Design review of a minibinder against bacterial ribosomal protein uL18

Target, large ribosomal subunit protein uL18: MPATSSRQLRHRRLRKKVSGTAERPRLAIHFSGHHITAQVIDDHTGLTLASVHTTEEQFRKEKESRPNVVTSIKVGKLIAERGLAKKIKKIVFDRGGFNYHGKVKALADAARAAGFEF

Starting binder, 91 residues: HPMTPEQRRMYEEVREELLDSIAILERLEEKYEDDPRIKAEVRKRIRQLEELYDRLEAVDDDAGDEIDPLVEEIYDRMFKILTALMAVLEQ

The two are predicted to dock like this:
């Protein structure tokens, strides 16, 4: 059997992941107890092309850094603005293991409304 | 059917999100005390969020069949309400 076929048969413990490329990077989100992180990642190179973290001054000044719907909308808009400024428009959305409804959807909808395509 | 434990967690989560959003907007109303137009726009959205909260609170423990679409609708409405207000604030 060719090496490719052997590789296809190996079971990996690692969970399946959405993968991004330079043409369609991955929009990855993470909700902690206190913050939201959004990253646009080229998985081929491992580079983060754009990011938003709610520890940034604009969120702390407004005292609106908590991972709620309001903050999710702001993060979604901002990550899309930053990505578009770097000529990134098409993305693949990574729905990680965090709240797949409500806040995650609000962030995604805000990013889409701001110009990301996915 | 009775709500499952997962449905109860969803219910409590959206309930907390509504209360959090209302509290945020109440602080925003105070911030814009001297701008009657913005204050009125904020108050309008508070009333819309309070209406959603009242709909959620009217659900009883045997609402297992209706809670999933209600929670989805509430999040969709929250998104529309909040983004409309954010657009007003940016003018």
């Amino acid at each position: 059997m060719p090496a490719t076929s052997s590789r296809q048969l190996r079971h990996r413990r690692l969970r399946k992941k959405v993968s991004g490329t330079a043409e369609r990077p991955r929009l990855a989100i993470h909700f902690s107890g206190h913050h939201i992180t959004a990253q646009v990642i080229d998985d081929h190179t491992g580079l983060t092309l754009a990011s938003v973290h709610t520890t940034e001054e604009q969120f702390r000044k407004e005292k609106e850094s908590r991972p709620n719907v309001v903050t999710s909308i702001k993060v979604g808009k901002l990550i899309a603005e930053r990505g578009l400024a770097k000529k990134i428009k098409k993305i693949v959305f990574d729905r990680g293991g965090f709240n797949y409804h409500g806040k995650v959807k609000a962030l995604a909808d805000a990013a889409r409304a701001a110009g990301f395509e996915f | 059917h009775p709500m499952t434990p997962e449905q109860r967690r969803m219910y409590e989560e959206v309930r907390e999100e509504l209360l959090d959003s209302i509290a945020i907007l109440e602080r925003l109303e105070e911030k814009y005390e001297d701008d009657p137009r913005i204050k009125a726009e904020v108050r309008k959205r508070i009333r819309q969020l309070e209406e959603l909260y009242d709909r959620l609170e009217a659900v009883d423990d045997d609402a297992g069949d209706e809670i999933d679409p209600l929670v989805e609708e509430i999040y969709d409405r929250m998104f529309k309400i909040l983004t409309a207000l954010m657009a007003v604030l940016e003018q």

The site spanned two target helices, one carrying V69, V70, I73, K74 and K77, the other K103, K105, A106 and D109, along with loop residues including R66, N68 and G102. The binder met it with helices 1 and 3. All structures and binding outcomes here were computed, and none came from an assay. Each round changed the reference, meaning the best design so far, beginning with the starting binder.

Round 1 made the changes I24F/F79W/L82R/E90L. In the binder, I24 had rested on target V70, F79 on I73, A106, D109 and A110, and L82 on V70 and I73, while E90 paired with K77. Incorporating these changes was predicted to reduce affinity sharply. No reliable pose emerged. Larger rings, a charge among hydrophobic residues and a lost salt bridge were all possible causes.

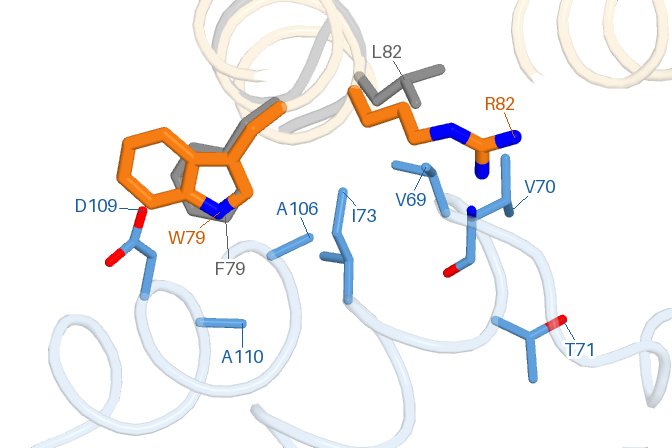
F79W and L82R, overlaid on the earlier pose near target V70, I73 and A106, with old side chains gray, new ones orange and target residues blue. In every panel, a dashed line is a polar contact in that particular model; some don't hold up in repeat predictions, and the text doesn't count them.

Round 2 tried E13I/S21E/M86L/E90W. On helix 1, E13 had grazed target H101 and K103, and S21 had grazed V70; on helix 3, M86 lay against I73 and K74, and E90 paired with K77. After these changes, the binder showed a large predicted loss in affinity. The complex could not be modelled with confidence, and no single change could be blamed.

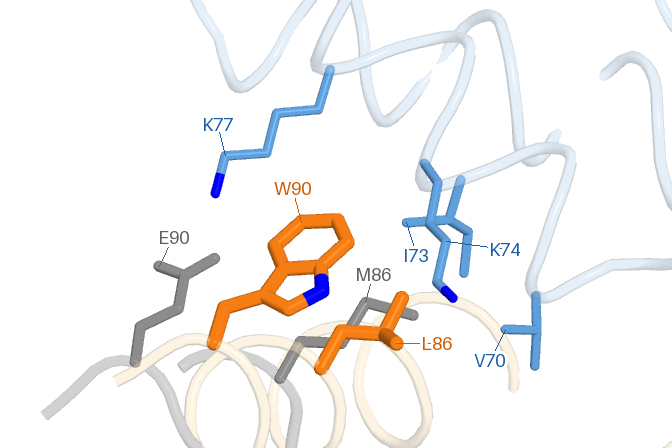
M86L and E90W beside target I73, K74 and K77.

Round 3 introduced E13G/D20N/F79Y/L82E. Binder D20 had formed a salt bridge with target R66, E13 was peripheral, and F79 and L82 both leaned on I73. In this variant, the modelled interaction was greatly weakened. Again there was no dependable pose. Placing a carboxylate against the hydrophobic patch may have been costly, as may removing the charge that paired with R66.

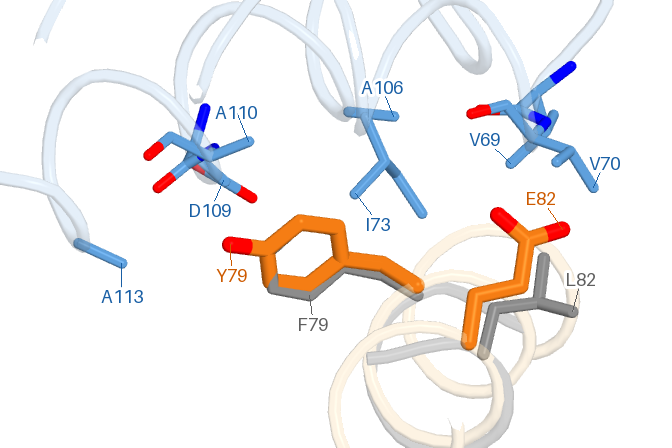
F79Y and L82E, overlaid on the earlier pose near target V70, I73 and A106.

Round 4 changed only the helix 1 serine that skimmed target V70, with S21M. Incorporating it was predicted to cut affinity severely. This one change left no credible pose, suggesting that the position had little room for a long side chain.

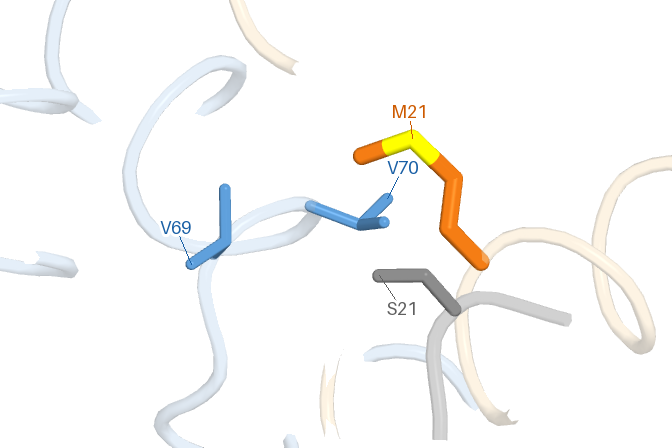
S21M next to target V69 and V70.

Round 5 combined E17D/F79I. Binder E17 had touched target N68, V69 and K103 and hydrogen-bonded to the V69 backbone, while F79 reached across I73, A106, D109 and A110. The binder then showed a predicted gain in affinity and became the reference. D17 kept the backbone bond, and I79 settled on K105 and A106. Binder L82 traded I73 for V69, D20 gained a hydrogen bond to N68, and D76 no longer sat near the like-charged D109. The smaller side chains may have let the helices seat better, though their contributions were not separated.

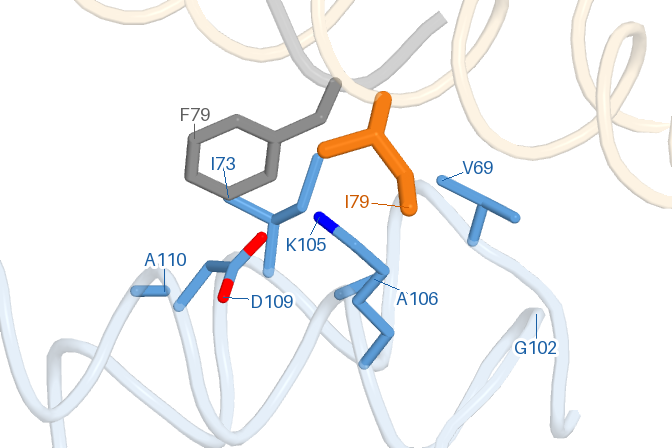
F79I among target I73, K105, A106 and D109.

Round 6 made I79A, shortening the side chain that lay on target K105 and A106. In this variant, the computed interaction was much weaker. Alanine touched only A106, and the bond from binder D20 to N68 disappeared. The position probably needed more hydrophobic bulk than a methyl group.

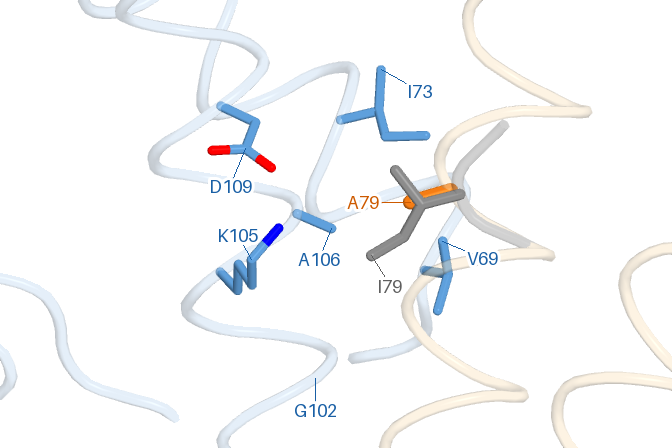
I79A near target K105 and A106.

Round 7 applied D20E/E72D/Y75D/I79F. Binder D20 had engaged target K63, R66 and N68, E72 had brushed H101, Y75 had covered V69 and G102, and I79 sat on K105 and A106. Incorporating the set was predicted to lower affinity greatly. E20 kept the R66 salt bridge but lost K63 and the N68 hydrogen bond, and D72 made no lasting contact. D75 bonded to the G102 backbone but gave up the ring's packing. F79 recovered its old contacts, and binder D76 was again close to D109. Lost packing and charge repulsion may both have contributed.

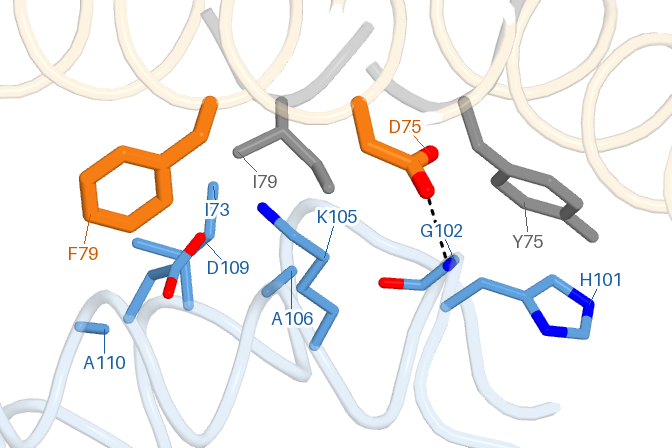
I79F and Y75D near target I73, G102, A106 and D109.

Round 8 tested I24R, on helix 1, where isoleucine had contacted target K63 and V70. After it, the binder showed a predicted loss in affinity. Arginine kept V70 and formed salt bridges with E62 and E64, but binder D20 lost its bond to N68 and Y75 left V69. Exposed ion pairs apparently did not make up for the fit of isoleucine.

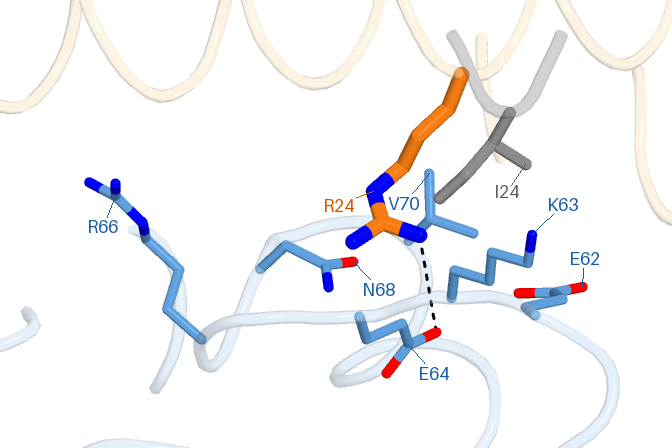
I24R among target E62, E64 and V70.

Round 9 brought A23G/R55M/E72D/I79F. Binder A23 and E72 had only brushed target K63 and H101, respectively, R55 on helix 2 had no stable contact, and I79 rested on K105 and A106. In this variant, the modelled interaction was weakened. G23 and M55 made no lasting contact, D72 hydrogen-bonded to H101, and F79, L82 and T83 all regained I73. More contacts did not help. Phenylalanine may have fitted less well, or glycine may have loosened helix 1.

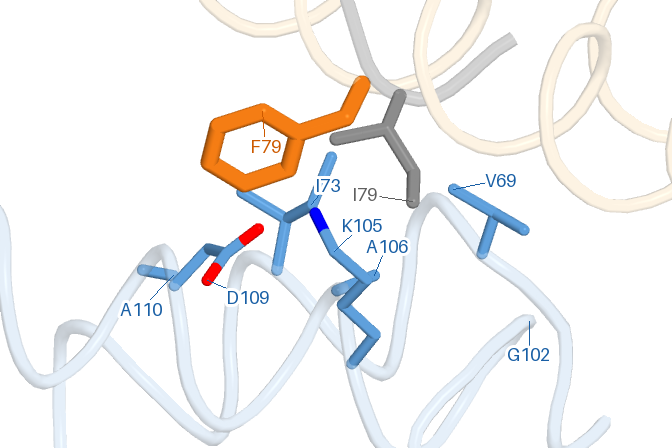
I79F near target I73, K105, A106 and D109.

Round 10 paired I24L/L82M. Both binder positions had touched target V70, with I24 also reaching K63 and L82 reaching V69. Incorporating the pair was predicted to reduce affinity heavily. Each new residue held only V70. Both remained hydrophobic, so shape probably mattered at one position or both.

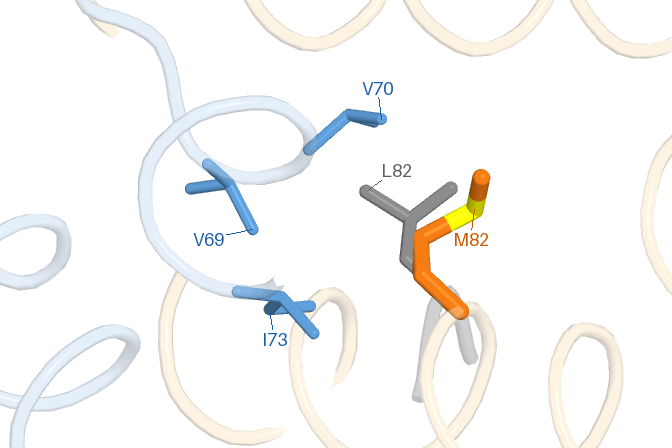
L82M beside target V69, V70 and I73.

Round 11 made M86L alone, where methionine had lain against target V70, I73 and K74. After this change, the binder showed a large predicted gain in affinity and became the reference. Leucine touched the same three residues. Elsewhere, binder I24 gained N68, while the D20 bond to N68 and the Y75 contact with V69 were lost. The contacts did not explain the gain, though a less flexible side chain may have suited the patch. The failure in round 2 therefore probably came from the accompanying changes.

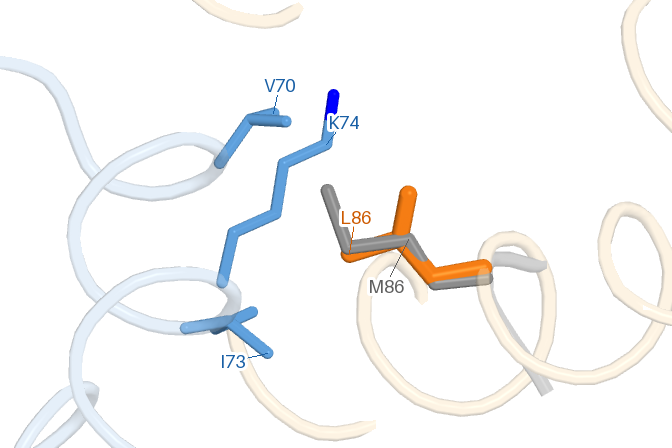
M86L against target V70, I73 and K74.

Round 12 tried M78T/E90Y on helix 3. Binder M78 had pressed on target V69, and E90 had paired with K77. In this variant, the predicted interaction was greatly weakened. T78 scarcely reached V69, Y90 only grazed K74, and binder D17 lost a salt bridge to K103. Threonine was probably too short, and tyrosine could not replace the charge.

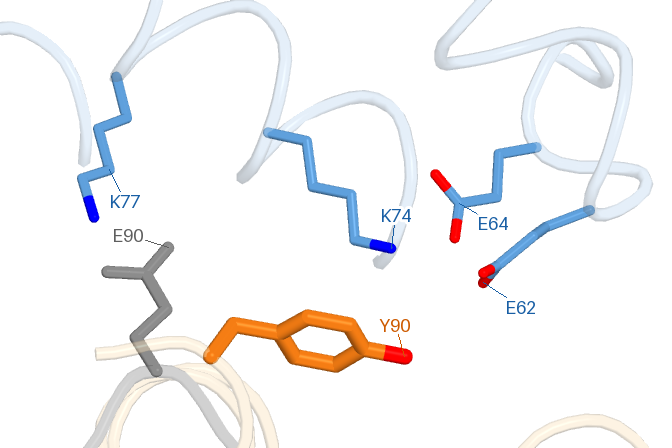
E90Y near target K74 and K77.

Round 13 introduced E6P/D17S/D20Q/R27K. Binder E6 had no stable contact, while D17, D20 and R27 had salt bridges to target K103, R66 and E64, respectively; D17 also touched V69. Incorporating these changes was predicted to reduce affinity steeply. K27 kept its bridge and P6 stayed clear, but S17 and Q20 made only glancing contacts. Removing two acids that faced basic residues was the likeliest cause.

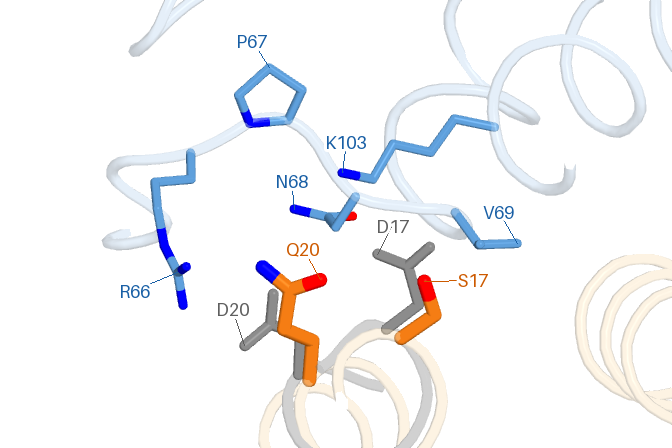
D20Q and D17S near target R66, N68, V69 and K103.

Round 14 applied E26R/R27K/L28Y/D54N. Of these binder residues, only R27 had a persistent contact, its salt bridge to target E64. Afterward, the binder showed a predicted gain in affinity and became the reference. K27 retained the bridge, while Y28 lay against E62 and hydrogen-bonded to E62 and K74. R26 and N54 stayed off the target. Tyrosine plausibly helped by extending the interface onto a polar rim, although it was not tested alone.

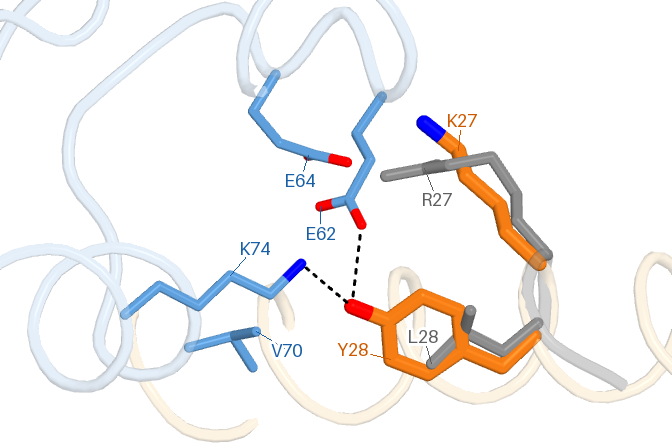
L28Y and R27K beside target E62, E64 and K74.

Round 15 made K27L, replacing the lysine paired with target E64. In this variant, the computed interaction was weakened. Leucine found no lasting partner, binder I24 lost E64, and E13 lost a salt bridge to K103. A positive charge here appeared to help anchor helix 1.

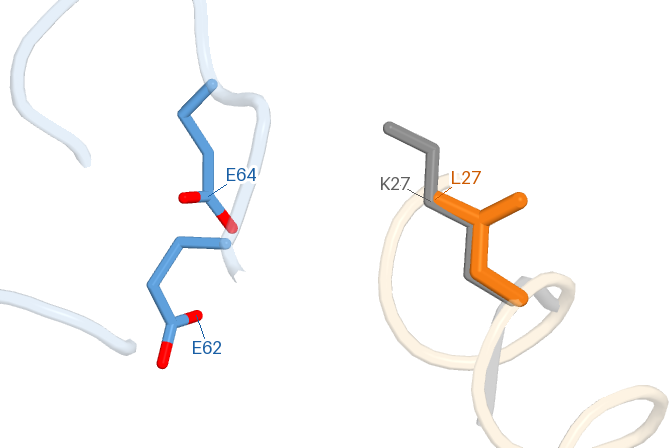
K27L near target E62 and E64.

Round 16 combined M10K/Y28W/Y75W/L86F. Binder M10 had no stable contact, Y28 had bonded to target E62 and K74, Y75 lay on G102, and L86 on V70, I73 and K74. Incorporating the set was predicted to reduce affinity. K10 stayed clear, W75 added V69, and F86 kept leucine's partners. W28 touched V70 and K74 but hydrogen-bonded to E64 instead, and the salt bridges of binder D17 and K27 were lost. The larger rings may have disturbed those pairings.

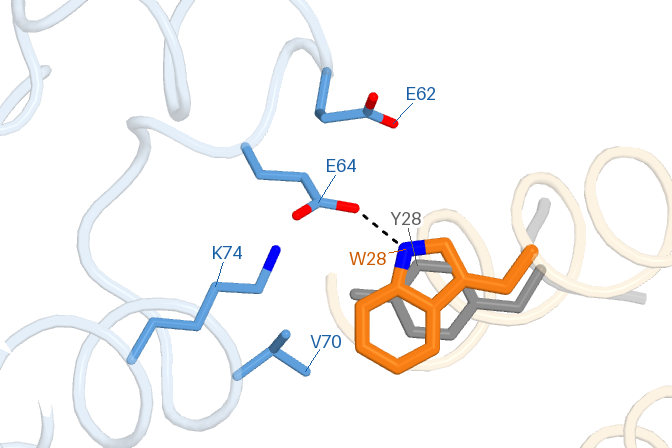
Y28W among target E62, E64, V70 and K74.

Round 17 tried M10Y/D17W/I24E/L82I. Binder M10 was off the target, D17 had engaged V69 and K103, I24 touched E64, N68 and V70, and L82 touched V69 and V70. After these changes, the binder showed a large predicted loss in affinity. The pose shifted, with W17 on V69 and G102, I82 on V70 and I73, and Y10 still clear. E24 bonded to R66 and N68, but the bridges to K103 and E64 vanished, and binder K27 came near the like-charged R66. The shift probably cost more than the new bonds supplied.

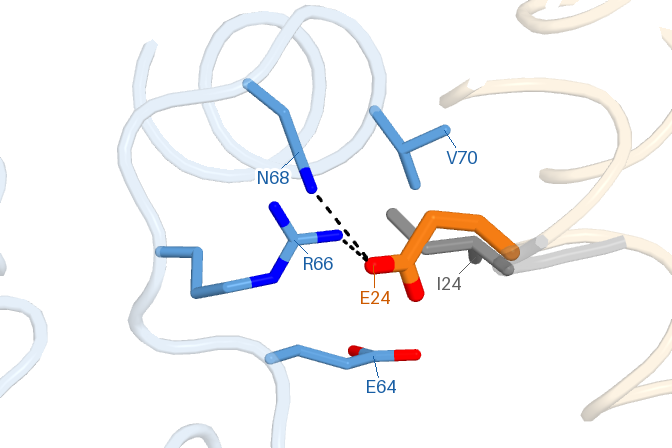
I24E among target R66, N68 and V70.

The best design was that of round 14, carrying E17D/E26R/R27K/L28Y/D54N/F79I/M86L. It had a confidently modelled interface and was predicted to bind far better than the start.

Its sequence: HPMTPEQRRMYEEVREDLLDSIAILRKYEEKYEDDPRIKAEVRKRIRQLEELYNRLEAVDDDAGDEIDPLVEEIYDRMIKILTALLAVLEQ

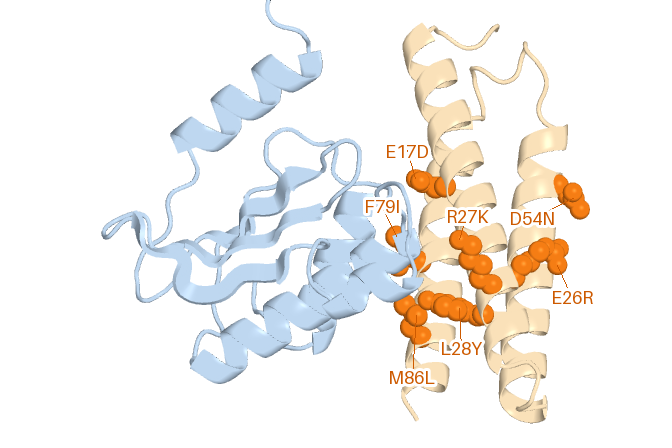
The final complex, with the target pale blue, the binder pale orange and side chains that differ from the start as orange spheres.

The predictions favored a closely fitted hydrophobic center, with binder I24, M78, L82 and L86 covering target V69, V70 and I73, I79 on K105 and A106, and Y75 on G102. Leucine at 86 was the clearest single improvement. Around this center, they favored complementary charges: binder E13 and D17 facing K103, E16 and D20 facing R66, D76 facing K105, E90 facing K77, and lysine or arginine at 27 facing E64. Binder Y28 added hydrogen bonds to E62 and K74. Much of this evidence came from combined changes, and E16 and D76 were never varied.

Single changes argued against a long side chain at binder position 21, arginine at 24, alanine at 79 and loss of the charge at 27. Combined changes also cautioned against larger aromatics in the center, any replacement tried at 82, and neutralizing the acids at 17, 20 and 90. In these models, extra contacts were a poor trade when they disturbed the existing fit.